# Shaping a nanobody against a molybdenum cofactor guanylyltransferase

The target is a bacterial protein annotated as a probable molybdenum cofactor guanylyltransferase.

Target sequence: MRVSLQSLSRANNPSPQPSPLQEGERRNSCCKLTAVLLAGGESRRMGRDKATIIIRGKPLWEHQLEKLRTLEPEQLFVSARIDPSWRPGDVHFVADTAPSRGPLSGLAASIGRTTTSHLLALAVDMPWMSKTYLEFLCAQIESGCGVVPKIGDRAEPLAAIYPREANGDFRNVLTGADFSLQPLVRRLVDTEKLREISVTEEEQKLFWNVNELSDLTAL

Starting nanobody: QVQLQESGGGSVQAGGSLKLSCAASGRIFSDDVIGWFRQAPGQDREFVATIFGEDYTLYADSVKGRFTISRDNAKNTGYLQMNSLKPEDTAVYYCAALVLLNWDTGETKDYWGQGTQVTVSS

Structure prediction before any mutation:
Amino acid sequence: MRVSLQSLSRANNPSPQPSPLQEGERRNSCCKLTAVLLAGGESRRMGRDKATIIIRGKPLWEHQLEKLRTLEPEQLFVSARIDPSWRPGDVHFVADTAPSRGPLSGLAASIGRTTTSHLLALAVDMPWMSKTYLEFLCAQIESGCGVVPKIGDRAEPLAAIYPREANGDFRNVLTGADFSLQPLVRRLVDTEKLREISVTEEEQKLFWNVNELSDLTAL
Amino acid sequence: QVQLQESGGGSVQAGGSLKLSCAASGRIFSDDVIGWFRQAPGQDREFVATIFGEDYTLYADSVKGRFTISRDNAKNTGYLQMNSLKPEDTAVYYCAALVLLNWDTGETKDYWGQGTQVTVSS
């Protein structure tokens, strides 16, 4: 999918301000979160880990974990094939099942270890995803149902919130022959375990992946 | 209002080299995306190279090994070193910057230069 520089320019709907600690209550009382940083597992060749790209003086993994920490998740995971040397000691490592089936393996392993009602996933290589947008997604979840952003006809499964009830669906796909996330997401939508959220033109830049920068065009 | 200004274009024989510069009138290069794109007559604008952060680079297949993108954040300037130029590289080259204005909201702004002509004679 191509994303032009012009198409990424507007974020215009900030999340509602959550109440300060009224102990144990969030605006959405069903929202108990685990968060996972999907550190992608296979590209350690040449000693280059995209998680270690330096942005504003800090590595990308640190920026992304800071965003997740602002959501105050009950559990915080890093998912990868091999335990990253940079992983902080208070963040749990979740190994992909070998052989890795791409992001599906990381998501499946993480949702299988989720003890909360929902799992929020964020790809490490989406550096422009904002804490405000993640908070917006959190406000949209309900018991048994997560949310997935959608740009045009494609879902954004690596910046989404899954209900724990999807665990069986993830495991079923791993036993099959097609490990694509788009059909899995459609099935979760069709069975009401996910609700789609349309991404506005100005919000599309939030989903930029560092590997997709070549797709940027504008006049 | 920020402006990008390309320089360093011109005419060169096949096999030659040019170095393009992209100077910004304001501070828009502190860890933002800088890119180079080109447009030949009668063709769509196409991607050439990008740099993200300090040194994360991507290149179009047609220029890999010949072109090198770099940046000097202290000078608010991006560069494109073009070696082993071919007539097919003839185009107007545009600098672009995608600036993340607010990390908390994800607000961005993109900026484009006016372009600089590169002509490669066979």

The site on the target is built largely from loops, with a hydrophobic patch formed by I53, I55, W128, V210 and L213. Around it lie the basic residues R45, R48 and R56 and the helical segments holding K205, L206, L216 and T217. Residues are numbered sequentially along each chain, without an antibody numbering scheme.

All structures and binding effects here are computed, and would need experiments to confirm them. Each candidate is built on the running best and compared with it.

## Polar contacts of CDR2 and CDR3

Q: What does G53V/D104W/T105D do to the starting nanobody?

A: It ranks far lower and is set aside. In the starting design, binder G53 grazes target I54 and I55, while D104 and T105 hydrogen-bond through backbone atoms to target T132 and S130. The candidate cannot be placed reliably on the target, so its new contacts are unknown. Added bulk or charge may disturb these close approaches, but no single edit can be blamed.

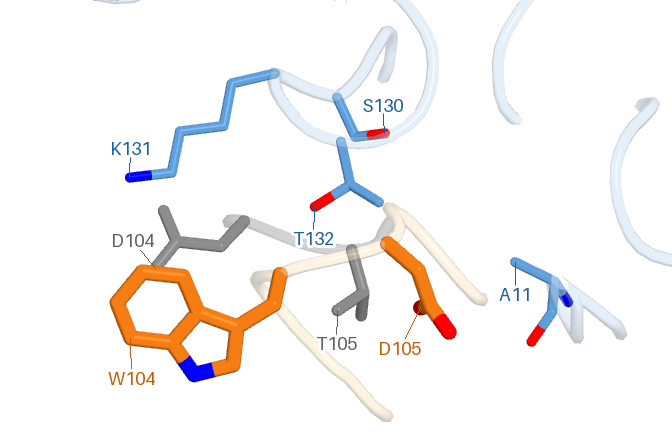
D104W and T105D, with the candidate overlaid on the earlier pose near target S130, K131 and T132; old side chains are gray, new ones orange and target residues blue. Here and below, any dashes link polar atoms that lie close in one sampled model; some don't hold up in repeat predictions, and the text doesn't count them.

Q: How does Y56F in CDR2 fare?

A: It ranks about the same, and the starting design remains the running best. Binder Y56 rests against target I53 and V210 and hydrogen-bonds to N211. Phenylalanine lacks the hydroxyl and loses that bond, but keeps both nonpolar contacts and adds L213. Either the bond contributes little or the extra packing offsets it.

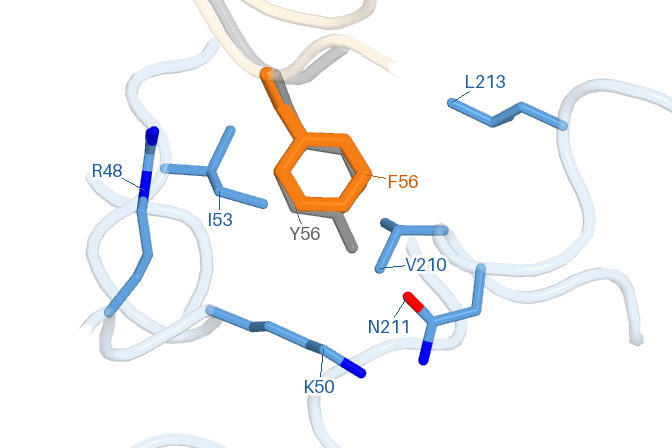
Y56F beside target I53, V210, N211 and L213.

## CDR3 and the target's C-terminal region

Q: What follows from the charge reversal D110R?

A: It is predicted to bind better and becomes the running best. Binder D110 forms a salt bridge with target K205, whereas R110 lies against L219, the last residue of the target. The nanobody settles differently, with new hydrogen bonds involving binder D31 and target W128, and binder T50 and target S214. Arginine's long side chain and the adjusted fit apparently outweigh the lost salt bridge.

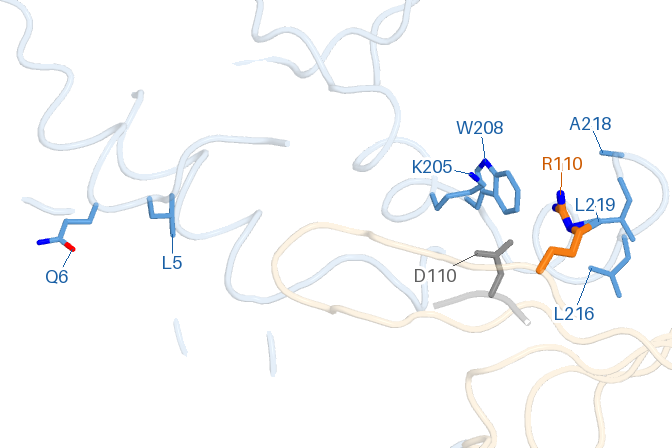
D110R with target K205, W208, L216 and L219.

Q: What happens with G106I?

A: The edit is computed to be unfavorable and is dropped. Binder G106 only brushes target E202, K205 and L206, and isoleucine makes firmer contact with W128 and L206. However, binder W103 loses its hold on target P127 and S130, and F47 leaves T217. In this setting, the larger residue may gain its contacts by displacing other parts of the binder.

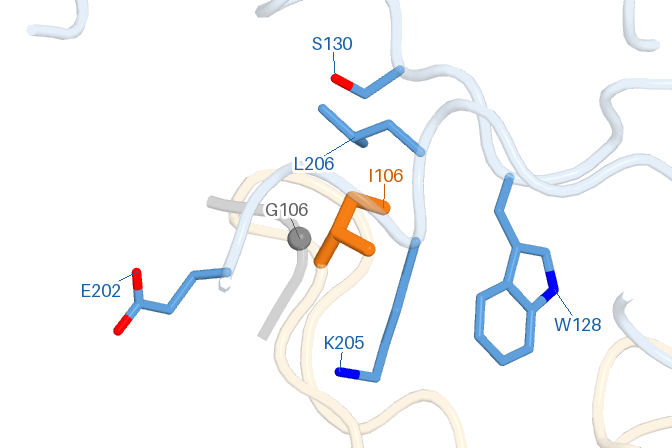
G106I near target W128, K205 and L206.

## The hydrophobic patch and its borders

Q: Where does F52L/G106I rank?

A: Far lower, so neither edit is kept. Binder F52 in CDR2 spans target I53, I55, P127, V210 and L213, but the smaller leucine no longer reaches I53 or P127. I106 meets target W128, K205 and L206 and makes a backbone hydrogen bond to K205, while binder D31 loses its bond to W128. The drop exceeds that of G106I alone, suggesting that F52L adds a cost here.

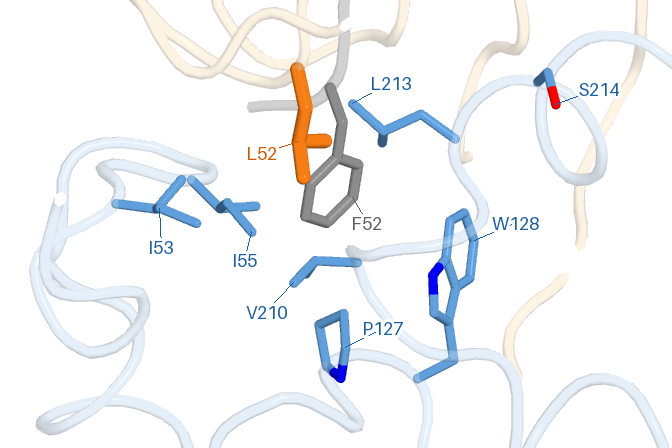
F52L among target I53, I55, P127, V210 and L213.

Q: What is the effect of S30Y/T108S?

A: The pair is predicted to destabilize the complex and is discarded. Binder S30 in CDR1 hydrogen-bonds to the backbone of target R56, which tyrosine merely skims. In CDR3, T108 sits against target W128 and K205, and serine, a methyl group smaller, hardly reaches them. Both edits weaken a local contact, so either or both could be responsible.

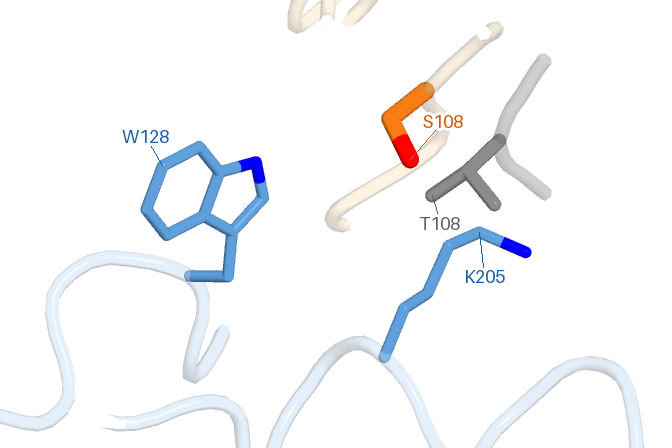
T108S next to target W128 and K205.

Q: And F52L by itself?

A: It ranks worse, leaving the running best unchanged. Leucine keeps target I55, V210 and L213 and picks up W128, but again gives up I53 and P127. The nanobody moves, and binder D31 loses its backbone hydrogen bond to W128. With the surrounding residues as they stand, the broad aromatic ring seems to cover the patch better.

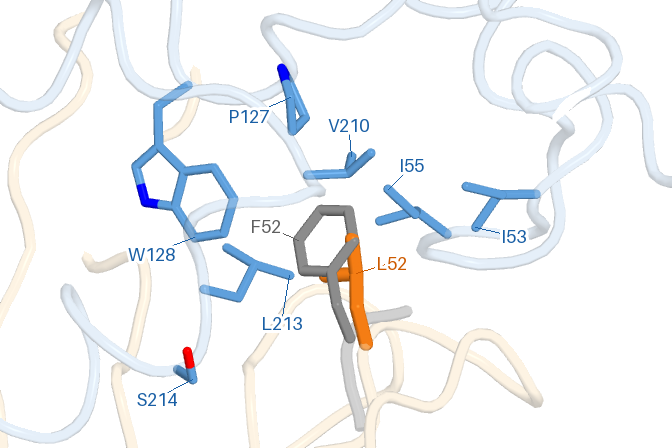
F52L with target I53, I55, P127, W128 and L213.

Q: How does the complex respond to T50Y/G53M?

A: This candidate is predicted to bind far worse and goes no further. Binder T50 touches target S214 and L216 and hydrogen-bonds to the S214 backbone, whereas tyrosine retains only L216. M53 reaches target I53, which glycine only grazed. The binder is repositioned, and its F37 and V33 come away from target L216 and L213. Crowding is a plausible cause, though the two enlargements cannot be separated.

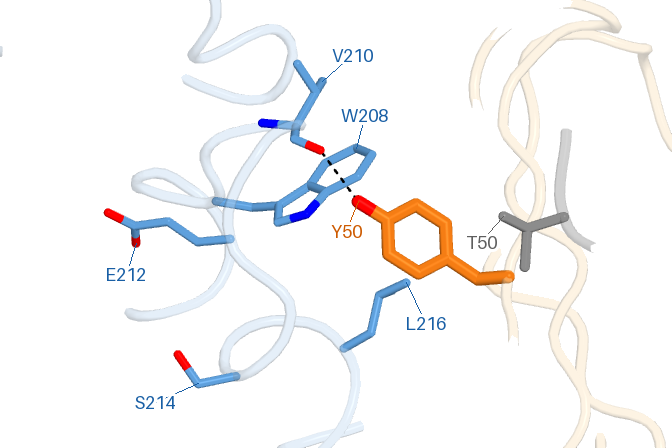
T50Y near target V210, S214 and L216.

Q: What does D31I/F52L bring?

A: It ranks higher and becomes the running best, joining D110R. Binder D31 contacts target I55, R56 and W128, while I31 has no lasting partner. As the nanobody realigns, neighboring D32 takes over the salt bridge to R56 and leans on W128, and L52 now reaches I53 along with I55, W128, V210 and L213.

Because F52L alone ranks worse on the same background, D31I makes the difference in this pair. It probably acts indirectly, letting CDR1 present D32 to the arginine. D31I is not tested without F52L.

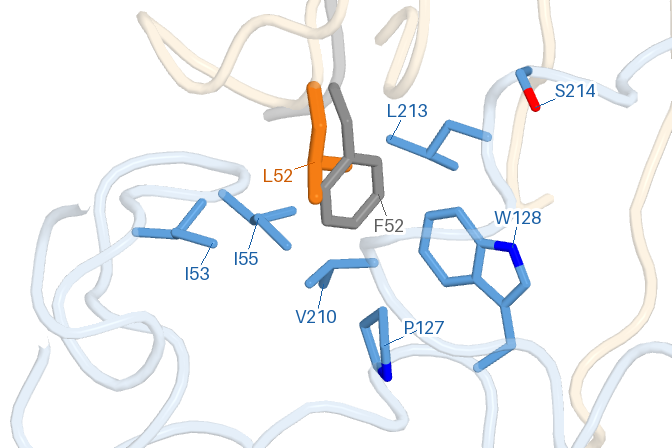
F52L amid target I53, I55, W128, V210 and L213.

## The surfaces around W128 and R56

Q: What comes of A96L/G106V in CDR3?

A: The combination is computed to be strongly unfavorable and is not retained. Binder A96 lightly touches target L216, and leucine finds no consistent partner. V106 contacts target W128, K205 and L206, which glycine only brushed, and its backbone bonds to K205. Meanwhile, binder D32, V33 and L52 all lose contact with W128. Those losses may explain the result, but cannot be assigned to one edit.

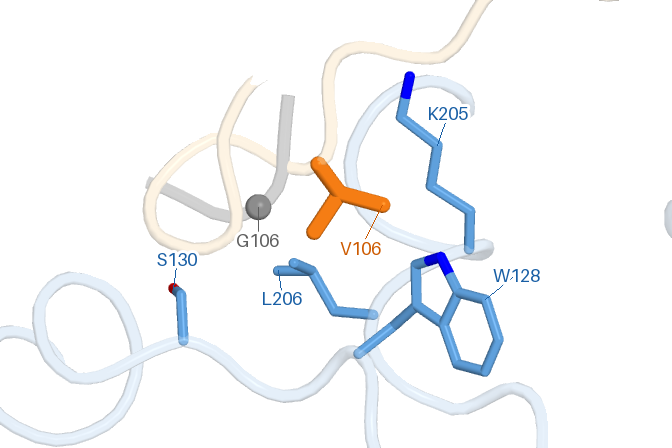
G106V beside target W128, S130, K205 and L206.

Q: How does L58T/D104M compare?

A: It ranks far worse, and the running best stands. Binder L58 in CDR2 lies against target N211 and L213, while the shorter threonine only skims S214 and D215. D104 hydrogen-bonds to the backbone of target K131 and T132, but methionine makes no persistent contact. Binder Y56 and L100 also lose hydrogen bonds, to target N211 and R56. The damage appears to be spread across CDR2 and CDR3.

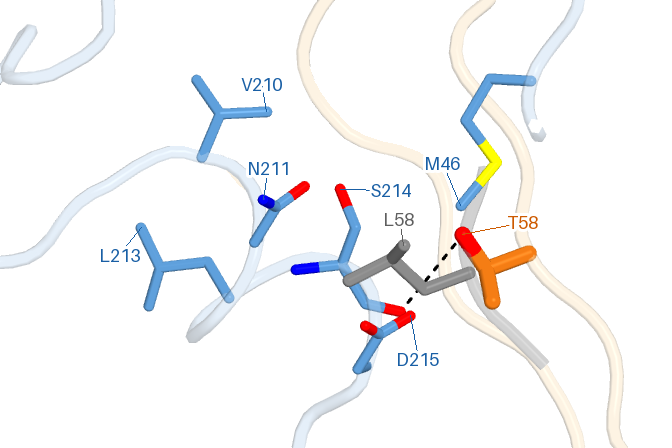
L58T with target N211, L213, S214 and D215.

Q: What does D32N do?

A: It is predicted to destabilize the complex greatly, so D32 stays. Asparagine is close to aspartate in size and still touches target W128, but without a negative charge it cannot keep the salt bridge to R56. New contacts elsewhere, including binder F29 against R56, do not compensate. This single edit points to the charge pair as an important anchor.

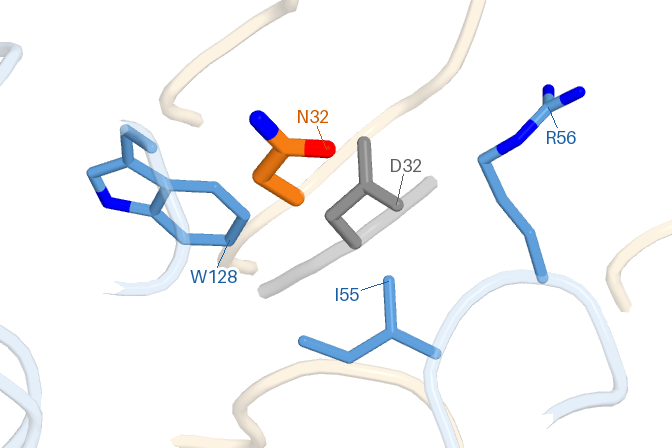
D32N near target I55, R56 and W128.

Q: What is the outcome of L58Q/G106I/E107R?

A: It is predicted to bind better, and all three edits enter the running best. Binder Q58 trades leucine's contacts with target N211 and L213 for one with R45. Where glycine made only glancing contact, I106 fits against target E202, E203 and L206, with a backbone hydrogen bond to K205. Binder D32 and T105 gain hydrogen bonds to target W128. Position 107 has no stable contact before or after, and this candidate alone cannot show which edit helps.

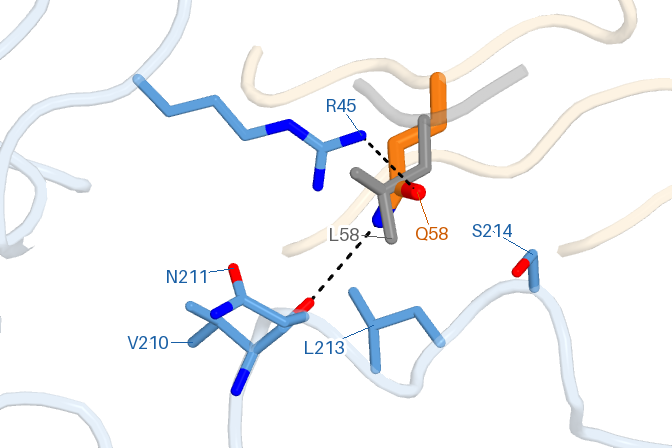
L58Q with target R45, N211 and L213.

Q: What happens on reverting one position with I106G?

A: The candidate ranks far lower, and I106 is kept. Glycine loses the contacts with target E202, E203, K205 and L206, and neighboring binder T105 lets go of W128. Isoleucine therefore matters in this background, although introducing it earlier was unfavorable.

Its placement offers a possible reason. Here it faces the target helix, whereas in the lower-ranking candidates, isoleucine or valine at 106 also presses on W128 and may compete with other binder residues for it.

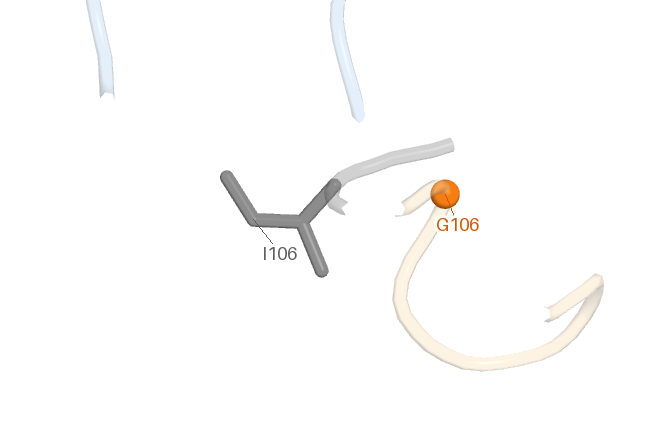
I106G, with the earlier binder overlaid on the new pose and no target residue close enough to be drawn.

## The whole interface

The best design overall carries D31I/F52L/L58Q/G106I/E107R/D110R. It ranks far better than the starting nanobody, and its interface is predicted with confidence.

Final sequence: QVQLQESGGGSVQAGGSLKLSCAASGRIFSIDVIGWFRQAPGQDREFVATILGEDYTQYADSVKGRFTISRDNAKNTGYLQMNSLKPEDTAVYYCAALVLLNWDTIRTKRYWGQGTQVTVSS

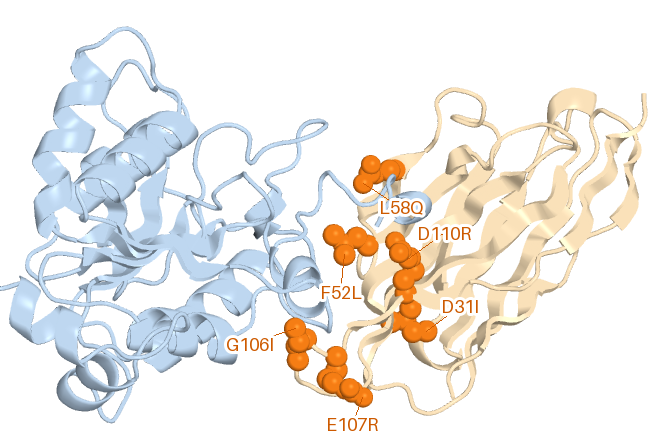
The final complex, with the target pale blue, the binder pale orange and side chains that differ from the start shown as orange spheres.

The predictions favor nonpolar coverage of the target's central patch by binder V33, L52 and L98, with framework F37 against target L216 and T217. Leucine at 52 is favored only in company with I31, and position 56 accepts either tyrosine or phenylalanine where they are compared.

At the edges, the clearest computed preferences are an acidic side chain at binder 32 for target R56, arginine at 110 reaching L219, and isoleucine at 106 when it can face the helix around L206. Binder D55 also pairs with target R48, though that position is never varied.

The predictions argue against neutralizing D32, reverting I106 in the final design, or pulling binder residues away from target W128. Bulky replacements at 30, 50, 53, 96 and 104 also call for caution, though they appear only in combined edits. Above all, a side chain's predicted value on this target depends on how the rest of the nanobody positions it.